# Substitutions in a nanobody against holo-[acyl-carrier-protein] synthase

The target is holo-[acyl-carrier-protein] synthase from Clostridia.

Target sequence: MIIGVGVDTVEISRIEQSIQIEHFIHSVFTEGEIKNEHGNRAEYYATRFACKEAVFKALNRKLDFRTIETLNHEDGSPYVVNRYDVKNILISITTEAGLATAFCVIEN

Starting nanobody, numbered sequentially rather than by an antibody scheme: QVQLVETGGGLVQPGGSLRLSCTASGFSIKFNFLTWYRQAPGKQRELVAVINSDDGTANYTDSVRGRFTISRDNTKNMVYLQMNSLKPEDTAVYYCNVLSGLSWGQGTQVTVSS

Modelled complex:
Amino acid sequence: MIIGVGVDTVEISRIEQSIQIEHFIHSVFTEGEIKNEHGNRAEYYATRFACKEAVFKALNRKLDFRTIETLNHEDGSPYVVNRYDVKNILISITTEAGLATAFCVIEN
Amino acid sequence: QVQLVETGGGLVQPGGSLRLSCTASGFSIKFNFLTWYRQAPGKQRELVAVINSDDGTANYTDSVRGRFTISRDNTKNMVYLQMNSLKPEDTAVYYCNVLSGLSWGQGTQVTVSS
């Protein structure tokens, strides 16, 4: 049963500027997400920021960003480390026209 | 409706100080990253400072580090930028926003002139 949905879109350029500031990445992202960095740096962090926002909306509560950790399966698909009392947390991400969009569905 | 309104700009001499305010309405700043940007004539809007509203952790671009201080008051739903030791190159329209991005407000003009 679906119990929550969330969507978020962020301008990649805002994240690109922010990640140039010393220590910003560590204040937002987990060590696991930093080790998982791949592809275009600004797009990577923009999609992960959007994921965290989408998860917060699907949970219907806003928490510290570092409490949400998003990684990748071997096939490259993104996932959220499920530390919540729910059956499934599903995410999808895309980038287009300078925007990163993330979608989250929570099943119980 | 969700909005951010900037106030506190003005004309100051080099070496002077100003305190900018940003009032958020229609949403809570708690658990957000709040930002100040500035746009000088003929230039792109550039990030100045970011604060995590939850724990107050702040980050600054090199050009303002040590001179500007970003802060917030979660109970008043406000973000501030204390600007000290102002230089002519700090002349710009200053905007606040959330990092995830809302529509830009009108901003507040800061002019540093000898």

All structures and outcomes here come from a prediction model, not from measurement, and real binding may differ.

Round 1. Leu99→Thr, in the nanobody's CDR3, makes the design far less likely to bind, by the model. The leucine lies among target Arg14, Ile15, Phe24 and Phe49, whereas with threonine the nanobody can no longer be placed reliably. A short, polar side chain probably cannot fill this largely hydrophobic site.

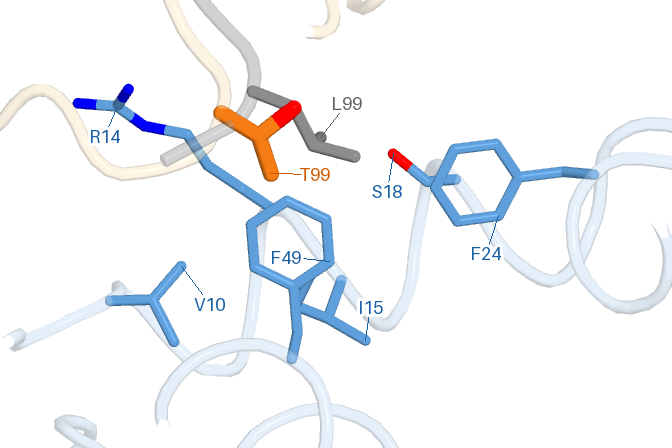
Leu99→Thr near target Arg14, Ile15, Phe24 and Phe49, with the old side chain in gray, the new one in orange and target residues in blue. Here and below, any dashes link polar atoms that lie close in one sampled model; a bond that most other predictions lack is treated as absent in the text.

Round 2. Phe31→Leu/Leu102→Arg leaves the predicted chance of binding about the same. In CDR1, Leu31 still meets target Lys62 but not Leu63. In CDR3, Arg102 replaces a glancing contact with target Arg14 by a salt bridge to Glu11. Elsewhere, binder Tyr37 gains a hydrogen bond to target Arg14, and binder Asp55 loses its salt bridge to target Arg66. Gains and losses may cancel, and neither substitution is kept.

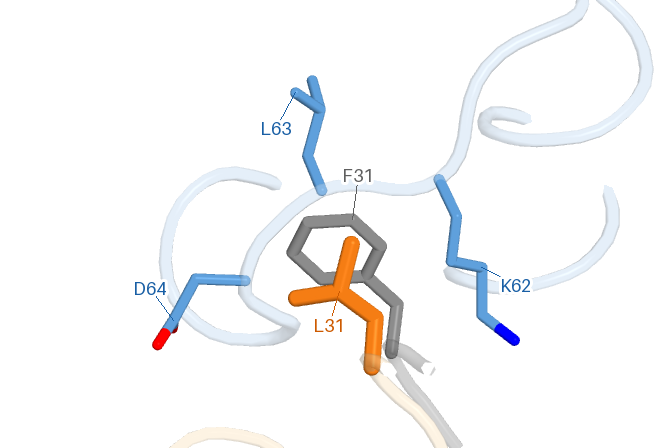
Phe31→Leu beside target Lys62, Leu63 and Asp64.

Round 3. With Leu99→Phe, the model finds the nanobody less likely to bind. The ring retains the leucine's neighbours and also reaches target Ser18, while its backbone forms a hydrogen bond to target Arg14. These added contacts do not explain the decline. Together with the threonine result, it suggests that the site prefers leucine's size and shape.

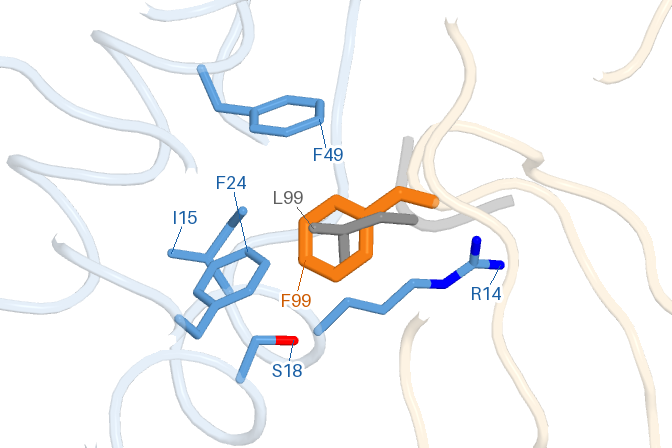
Leu99→Phe among target Arg14, Ile15, Ser18, Phe24 and Phe49.

Round 4. Phe31→Leu/Asn32→Leu is about as likely to bind as the starting design, by the model. Position 31 again loses target Leu63, and Leu32, lacking asparagine's side-chain amide, gives up the hydrogen bond to target Lys62 without finding another lasting partner. Neither lost contact appears essential, and the starting design stands.

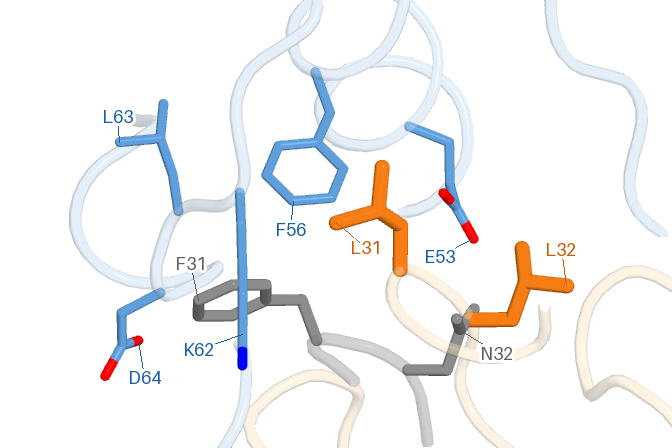
Phe31→Leu/Asn32→Leu with target Glu53, Phe56, Lys62, Leu63 and Asp64.

Round 5. Lys30→Thr/Leu102→Val makes no appreciable difference to predicted binding. Binder position 30, in CDR1, has no persistent contact with the target in either form, and valine at 102 only grazes target Arg14, as leucine does. Both positions seem to have little to lose.

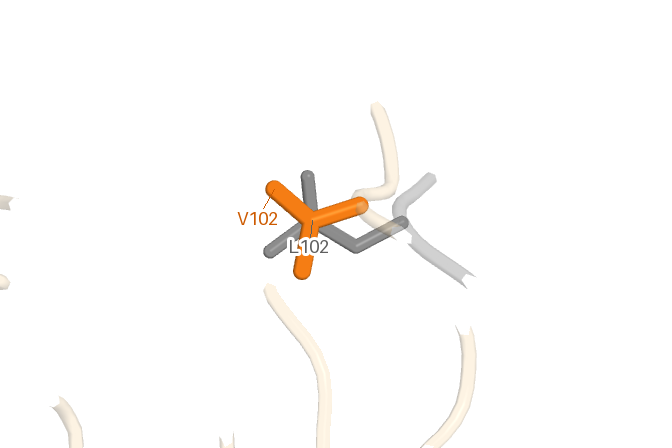
Leu102→Val, with no target residue near enough to be drawn.

Round 6. After Phe31→Tyr, the modelled likelihood of binding is essentially unchanged. Tyrosine rests against target Lys62 and Leu63 just as phenylalanine does, and its hydroxyl finds no hydrogen bond to the target. The salt bridge from binder Asp55 to target Arg66 disappears, as it also does in rounds 2, 4 and 5, so it probably contributes little.

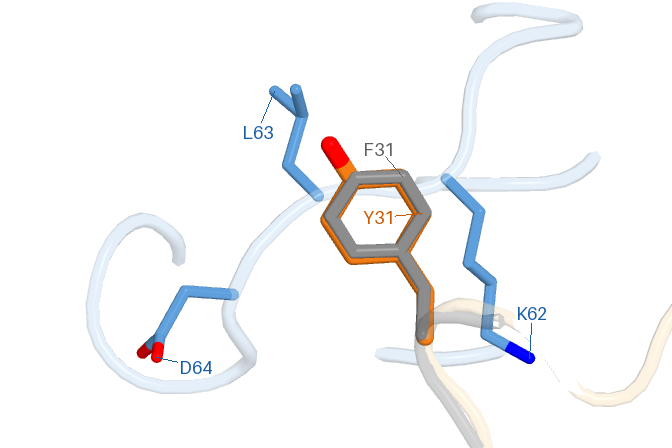
Phe31→Tyr beside target Lys62, Leu63 and Asp64.

Round 7. Phe33→Leu, in CDR1, is neither more nor less likely to bind, by the model. The phenylalanine sits against target Phe24, Val28 and Phe65; leucine keeps Val28 and Phe65 and exchanges Phe24 for Phe49. This hydrophobic patch apparently accepts either an aromatic or an aliphatic partner. Phe33 stays in the design.

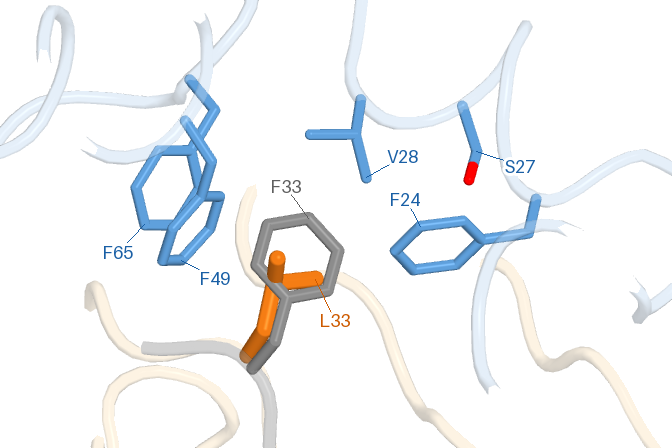
Phe33→Leu among target Phe24, Val28, Phe49 and Phe65.

Round 8. Phe31→His leaves the prospect of binding much as it was in the model. The smaller, more polar ring touches target Lys62 but not Leu63. With leucine, tyrosine and histidine all tolerated, binder position 31 looks permissive.

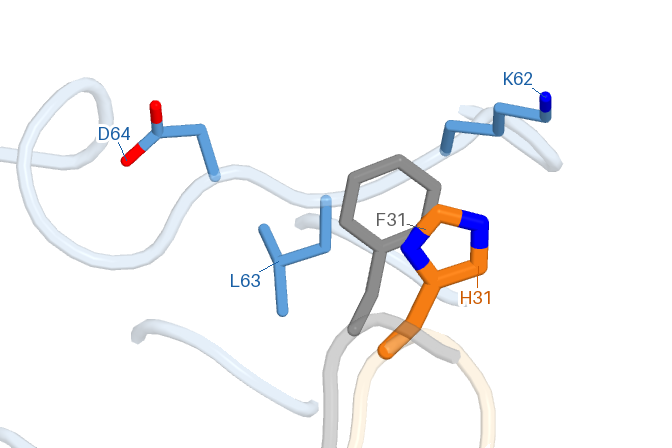
Phe31→His beside target Lys62, Leu63 and Asp64.

Round 9. Gly101→Asp/Leu102→Trp yields a design that is less likely to bind, by the model. Both original residues only skim target Arg14. Asp101 now makes a backbone hydrogen bond to it, while Trp102 lies against target Thr9 and the target's own Leu99 and hydrogen-bonds to the Thr9 backbone. The richer contacts do not account for the result. Losing glycine's flexibility may be costly, but the two substitutions cannot be separated here.

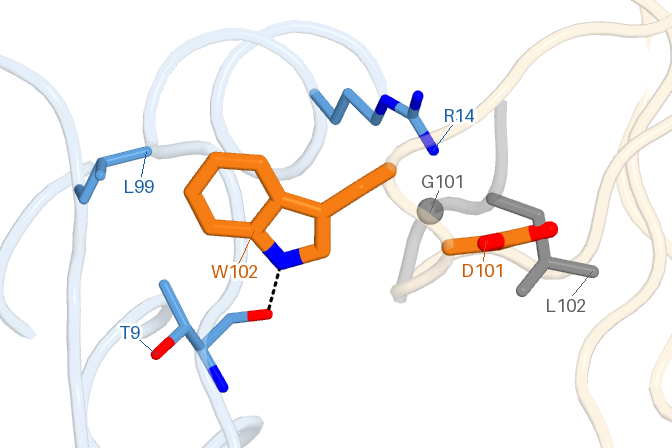
Gly101→Asp/Leu102→Trp with target Thr9, Arg14 and Leu99.

Round 10. Val50→Leu, in CDR2, makes the nanobody more likely to bind, by the model, and gives the best design so far. Both side chains meet target Phe24, and the contacts change elsewhere. Binder Thr35 and Tyr37 gain hydrogen bonds to target Arg14, while binder Phe31, Asn32 and Leu47 lose contacts with target Leu63, Lys62 and Ile21, respectively. The longer side chain may settle the nanobody into a position that favours Arg14.

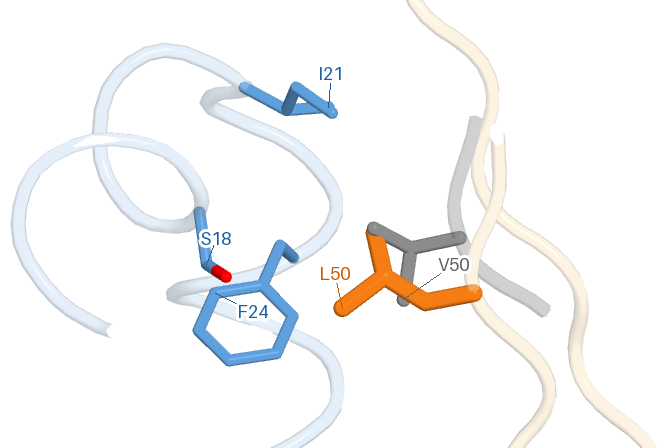
Val50→Leu near target Ser18, Ile21 and Phe24.

Round 11. Adding Asp54→Leu/Leu102→Val to the Leu50 design leaves predicted binding about level. Leu54, in CDR2, removes a negative charge near target Asp64, but also a hydrogen bond to that residue's backbone. Val102 loses the contacts that leucine now makes with target Thr9 and Glu11, and binder Thr35 and Tyr37 release target Arg14. These losses may offset any relief from repulsion, and the pair is not kept.

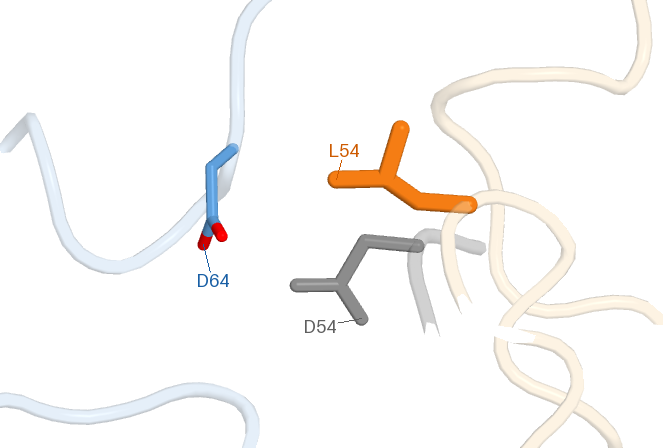
Asp54→Leu beside target Asp64, with the old binder laid onto the new pose.

Round 12. Ser53→Ile, also in CDR2, raises the modelled likelihood of binding and is carried forward. Serine lightly brushes target Lys62 and Phe65, and isoleucine has no stable target contact, so the effect seems indirect. The neighbouring binder Asp54 leaves target Asp64 and forms a salt bridge with target Lys62. Exchanging a like charge for an opposite one is a plausible source of the gain.

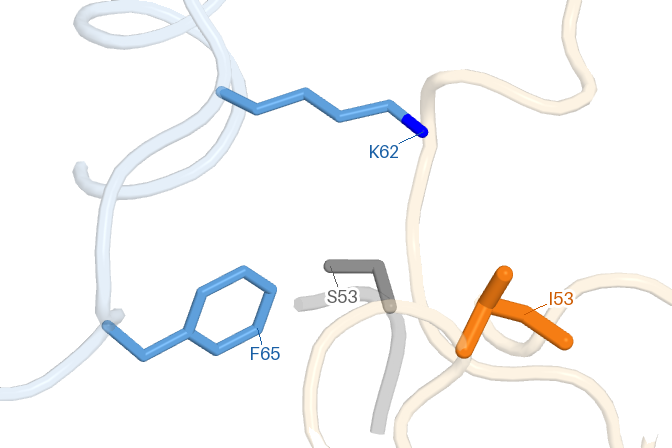
Ser53→Ile with target Lys62 and Phe65.

Round 13. With Asn59→Ala/Ser100→Ile, the nanobody is far less likely to bind than the best design so far, by the model. Ala59, in CDR2, keeps target Ile21 but loses both the contact with Phe24 and the hydrogen bond to its backbone. Ile100 extends beyond serine's partner, target Val10, to Phe49 and Glu53. The lost hydrogen bond, a bulky nonpolar group beside a carboxylate, or both could be responsible.

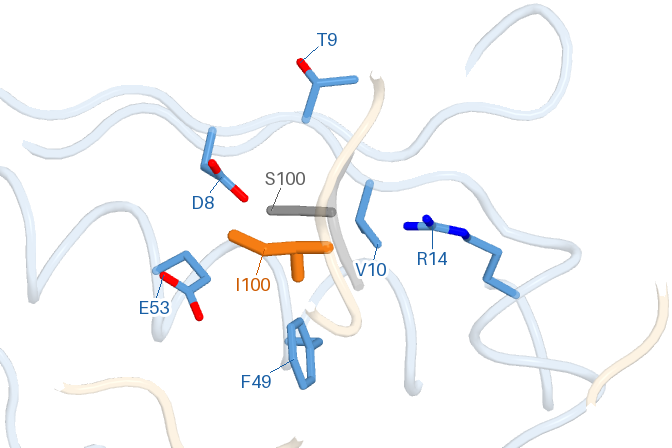
Ser100→Ile near target Asp8, Val10, Phe49 and Glu53.

Round 14. Gly101→Pro sharply lowers the predicted chance of binding. In the best design so far, the glycine backbone hydrogen-bonds to target Arg14, whereas proline makes only a marginal contact. Its ring restricts backbone geometry and may deny CDR3 the shape it needs here.

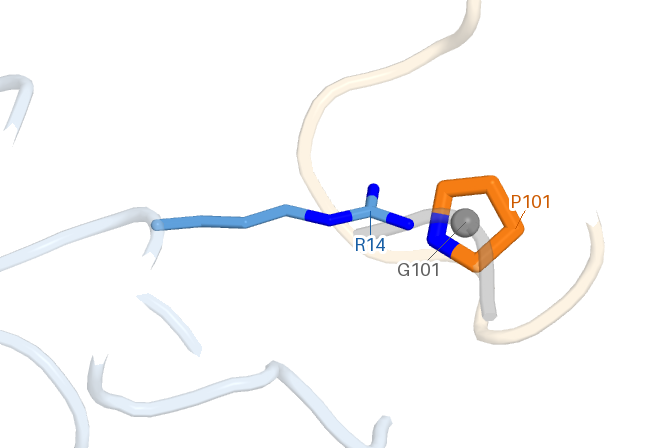
Gly101→Pro beside target Arg14.

Round 15. The model makes Thr57→Arg, in CDR2, less likely to bind. Threonine sits at the fringe of target His23 and Ser27, but the longer arginine brings a positive charge close to target Arg66. Binder Asn59 also loses its hydrogen bond and contact with target Phe24. Repulsion is a reasonable explanation, and the loss at Phe24 echoes round 13.

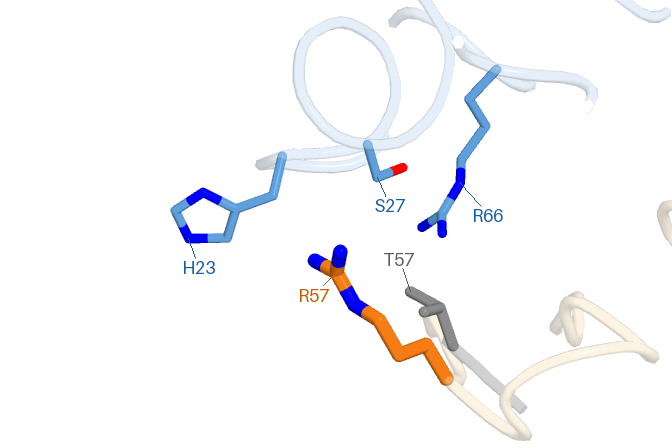
Thr57→Arg with target His23, Ser27 and Arg66.

Round 16. Phe33→Leu/Ser100→Val is far less likely to bind, by the model. Beforehand, Phe33 meets target Phe24, Val28 and Phe65, and Ser100 meets target Val10; afterwards, no dependable arrangement of the complex emerges. Leu33 is tolerated alone in round 7, so suspicion falls on the nonpolar Val100, although that earlier test used a different background.

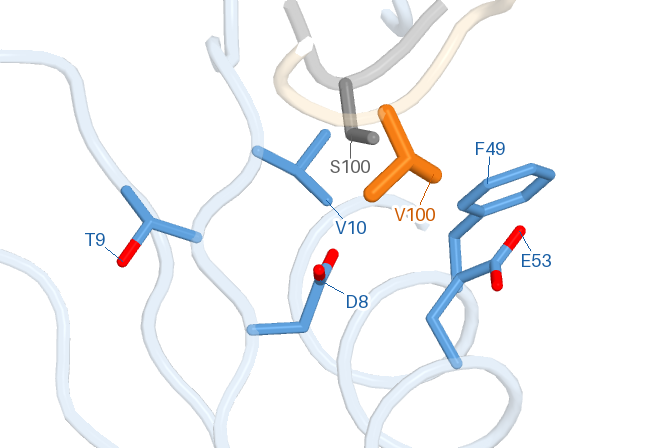
Ser100→Val near target Asp8, Val10, Phe49 and Glu53.

Round 17. Ser100→Thr/Leu102→Arg makes binding more likely in the model, and both substitutions are kept. Thr100 preserves the contact with target Val10. It resembles valine in shape but retains a hydroxyl, which may suit the nearby target Asp8 and Glu53. Where Leu102 simply lies against target Glu11, arginine adds a salt bridge and also reaches target Leu99. The charge pairing is an attractive explanation, but neither substitution is tested alone, and the same bridge accompanies no net gain in round 2.

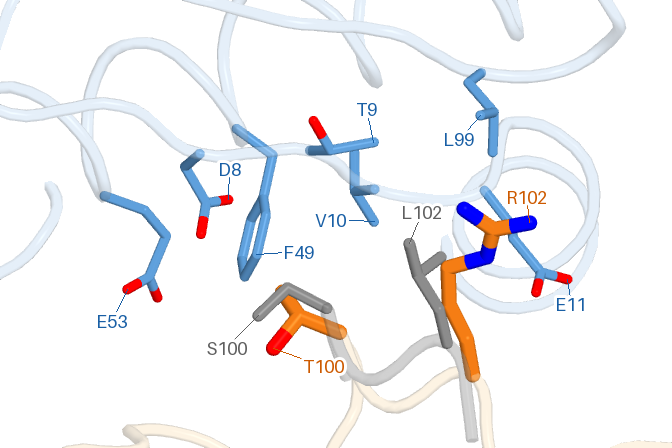
Ser100→Thr/Leu102→Arg with target Asp8, Val10, Glu11, Glu53 and Leu99.

Round 18. The reversal Leu50→Val is about as likely to bind as the best design so far, by the model. Valine still touches target Phe24. Binder Asp54 loses its salt bridge to target Lys62, while binder Asp55 pairs with target Arg66 and binder Asn59 hydrogen-bonds to target Ser27. Leucine's earlier advantage thus seems to depend on the surrounding sequence. Leu50 is retained.

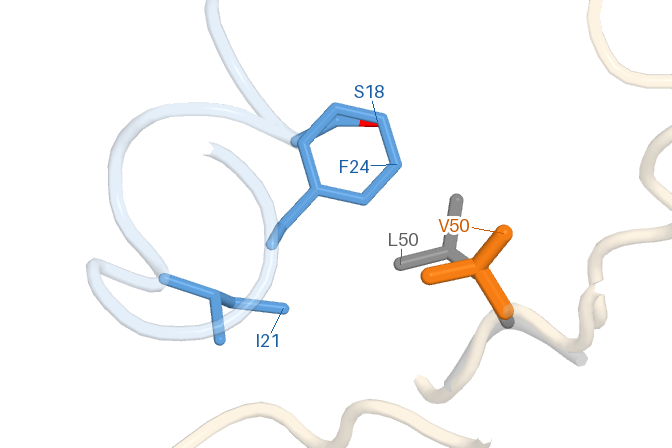
Leu50→Val near target Ser18, Ile21 and Phe24.

Round 19. Gly101→Leu leaves the nanobody far less likely to bind, by the model. The backbone hydrogen bond from position 101 to target Arg14 survives, but those from binder Thr35 and Tyr37 do not, and binder Leu99 parts from target Ile15. Every replacement tried for Gly101 accompanies a decline, which suggests that the loop needs glycine's small size or backbone freedom.

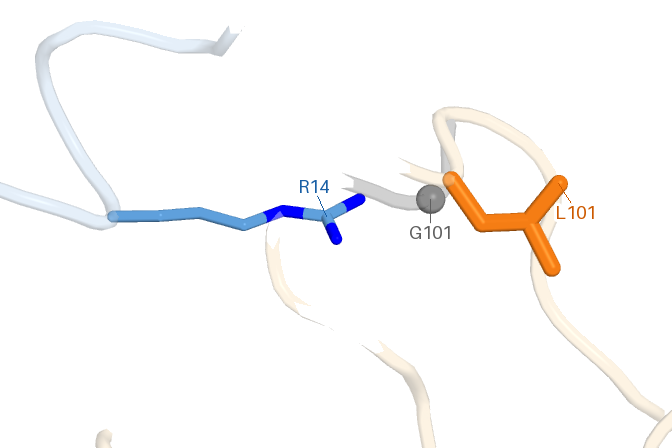
Gly101→Leu beside target Arg14.

The best design overall is that of round 17, which carries Val50→Leu/Ser53→Ile/Ser100→Thr/Leu102→Arg. By the model, it is far more likely to bind than the starting nanobody, and its interface is predicted with confidence.

Final sequence: QVQLVETGGGLVQPGGSLRLSCTASGFSIKFNFLTWYRQAPGKQRELVALINIDDGTANYTDSVRGRFTISRDNTKNMVYLQMNSLKPEDTAVYYCNVLTGRSWGQGTQVTVSS

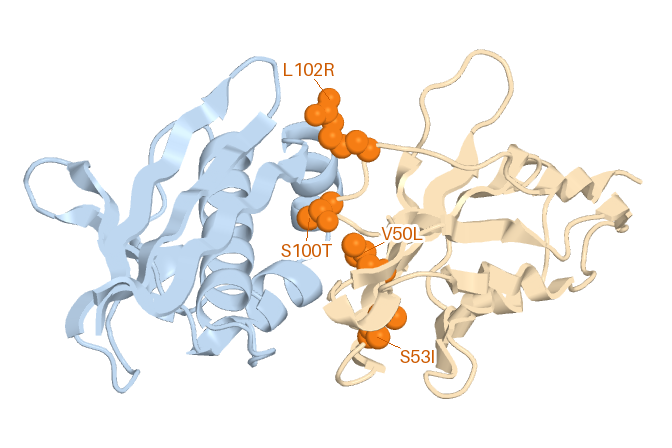
The whole final complex, with the target in pale blue, the binder in pale orange and the side chains that differ from the start as orange spheres.

Against this target, the predictions favour a hydrophobic centre bordered by well-matched polar groups. Binder Leu99, Phe33 and Leu50 cover the surface formed by target Ile15, Phe24, Val28, Phe49 and Phe65. Position 99 does best with leucine, while 33 and 50 can accept another hydrophobic residue in some backgrounds. Beside this patch, target Arg14 is held by binder Thr35, Tyr37 and Trp104 and by the backbone of Val98, Leu99 and Gly101. Binder Leu47, in the framework, meets target Gln17 and Ser18.

Around that centre, the favoured binder has a small hydroxyl-bearing residue at 100, arginine at 102 facing target Glu11, and asparagine at 59 reaching the backbone of target Phe24. Isoleucine at 53 may help binder Asp54 pair with target Lys62, and binder positions 30 to 32 tolerate the changes tried. The predictions argue against threonine or phenylalanine at 99, replacing Gly101, placing a positive charge at 57 near target Arg66 and, on the evidence of paired substitutions only, a purely nonpolar side chain at 100.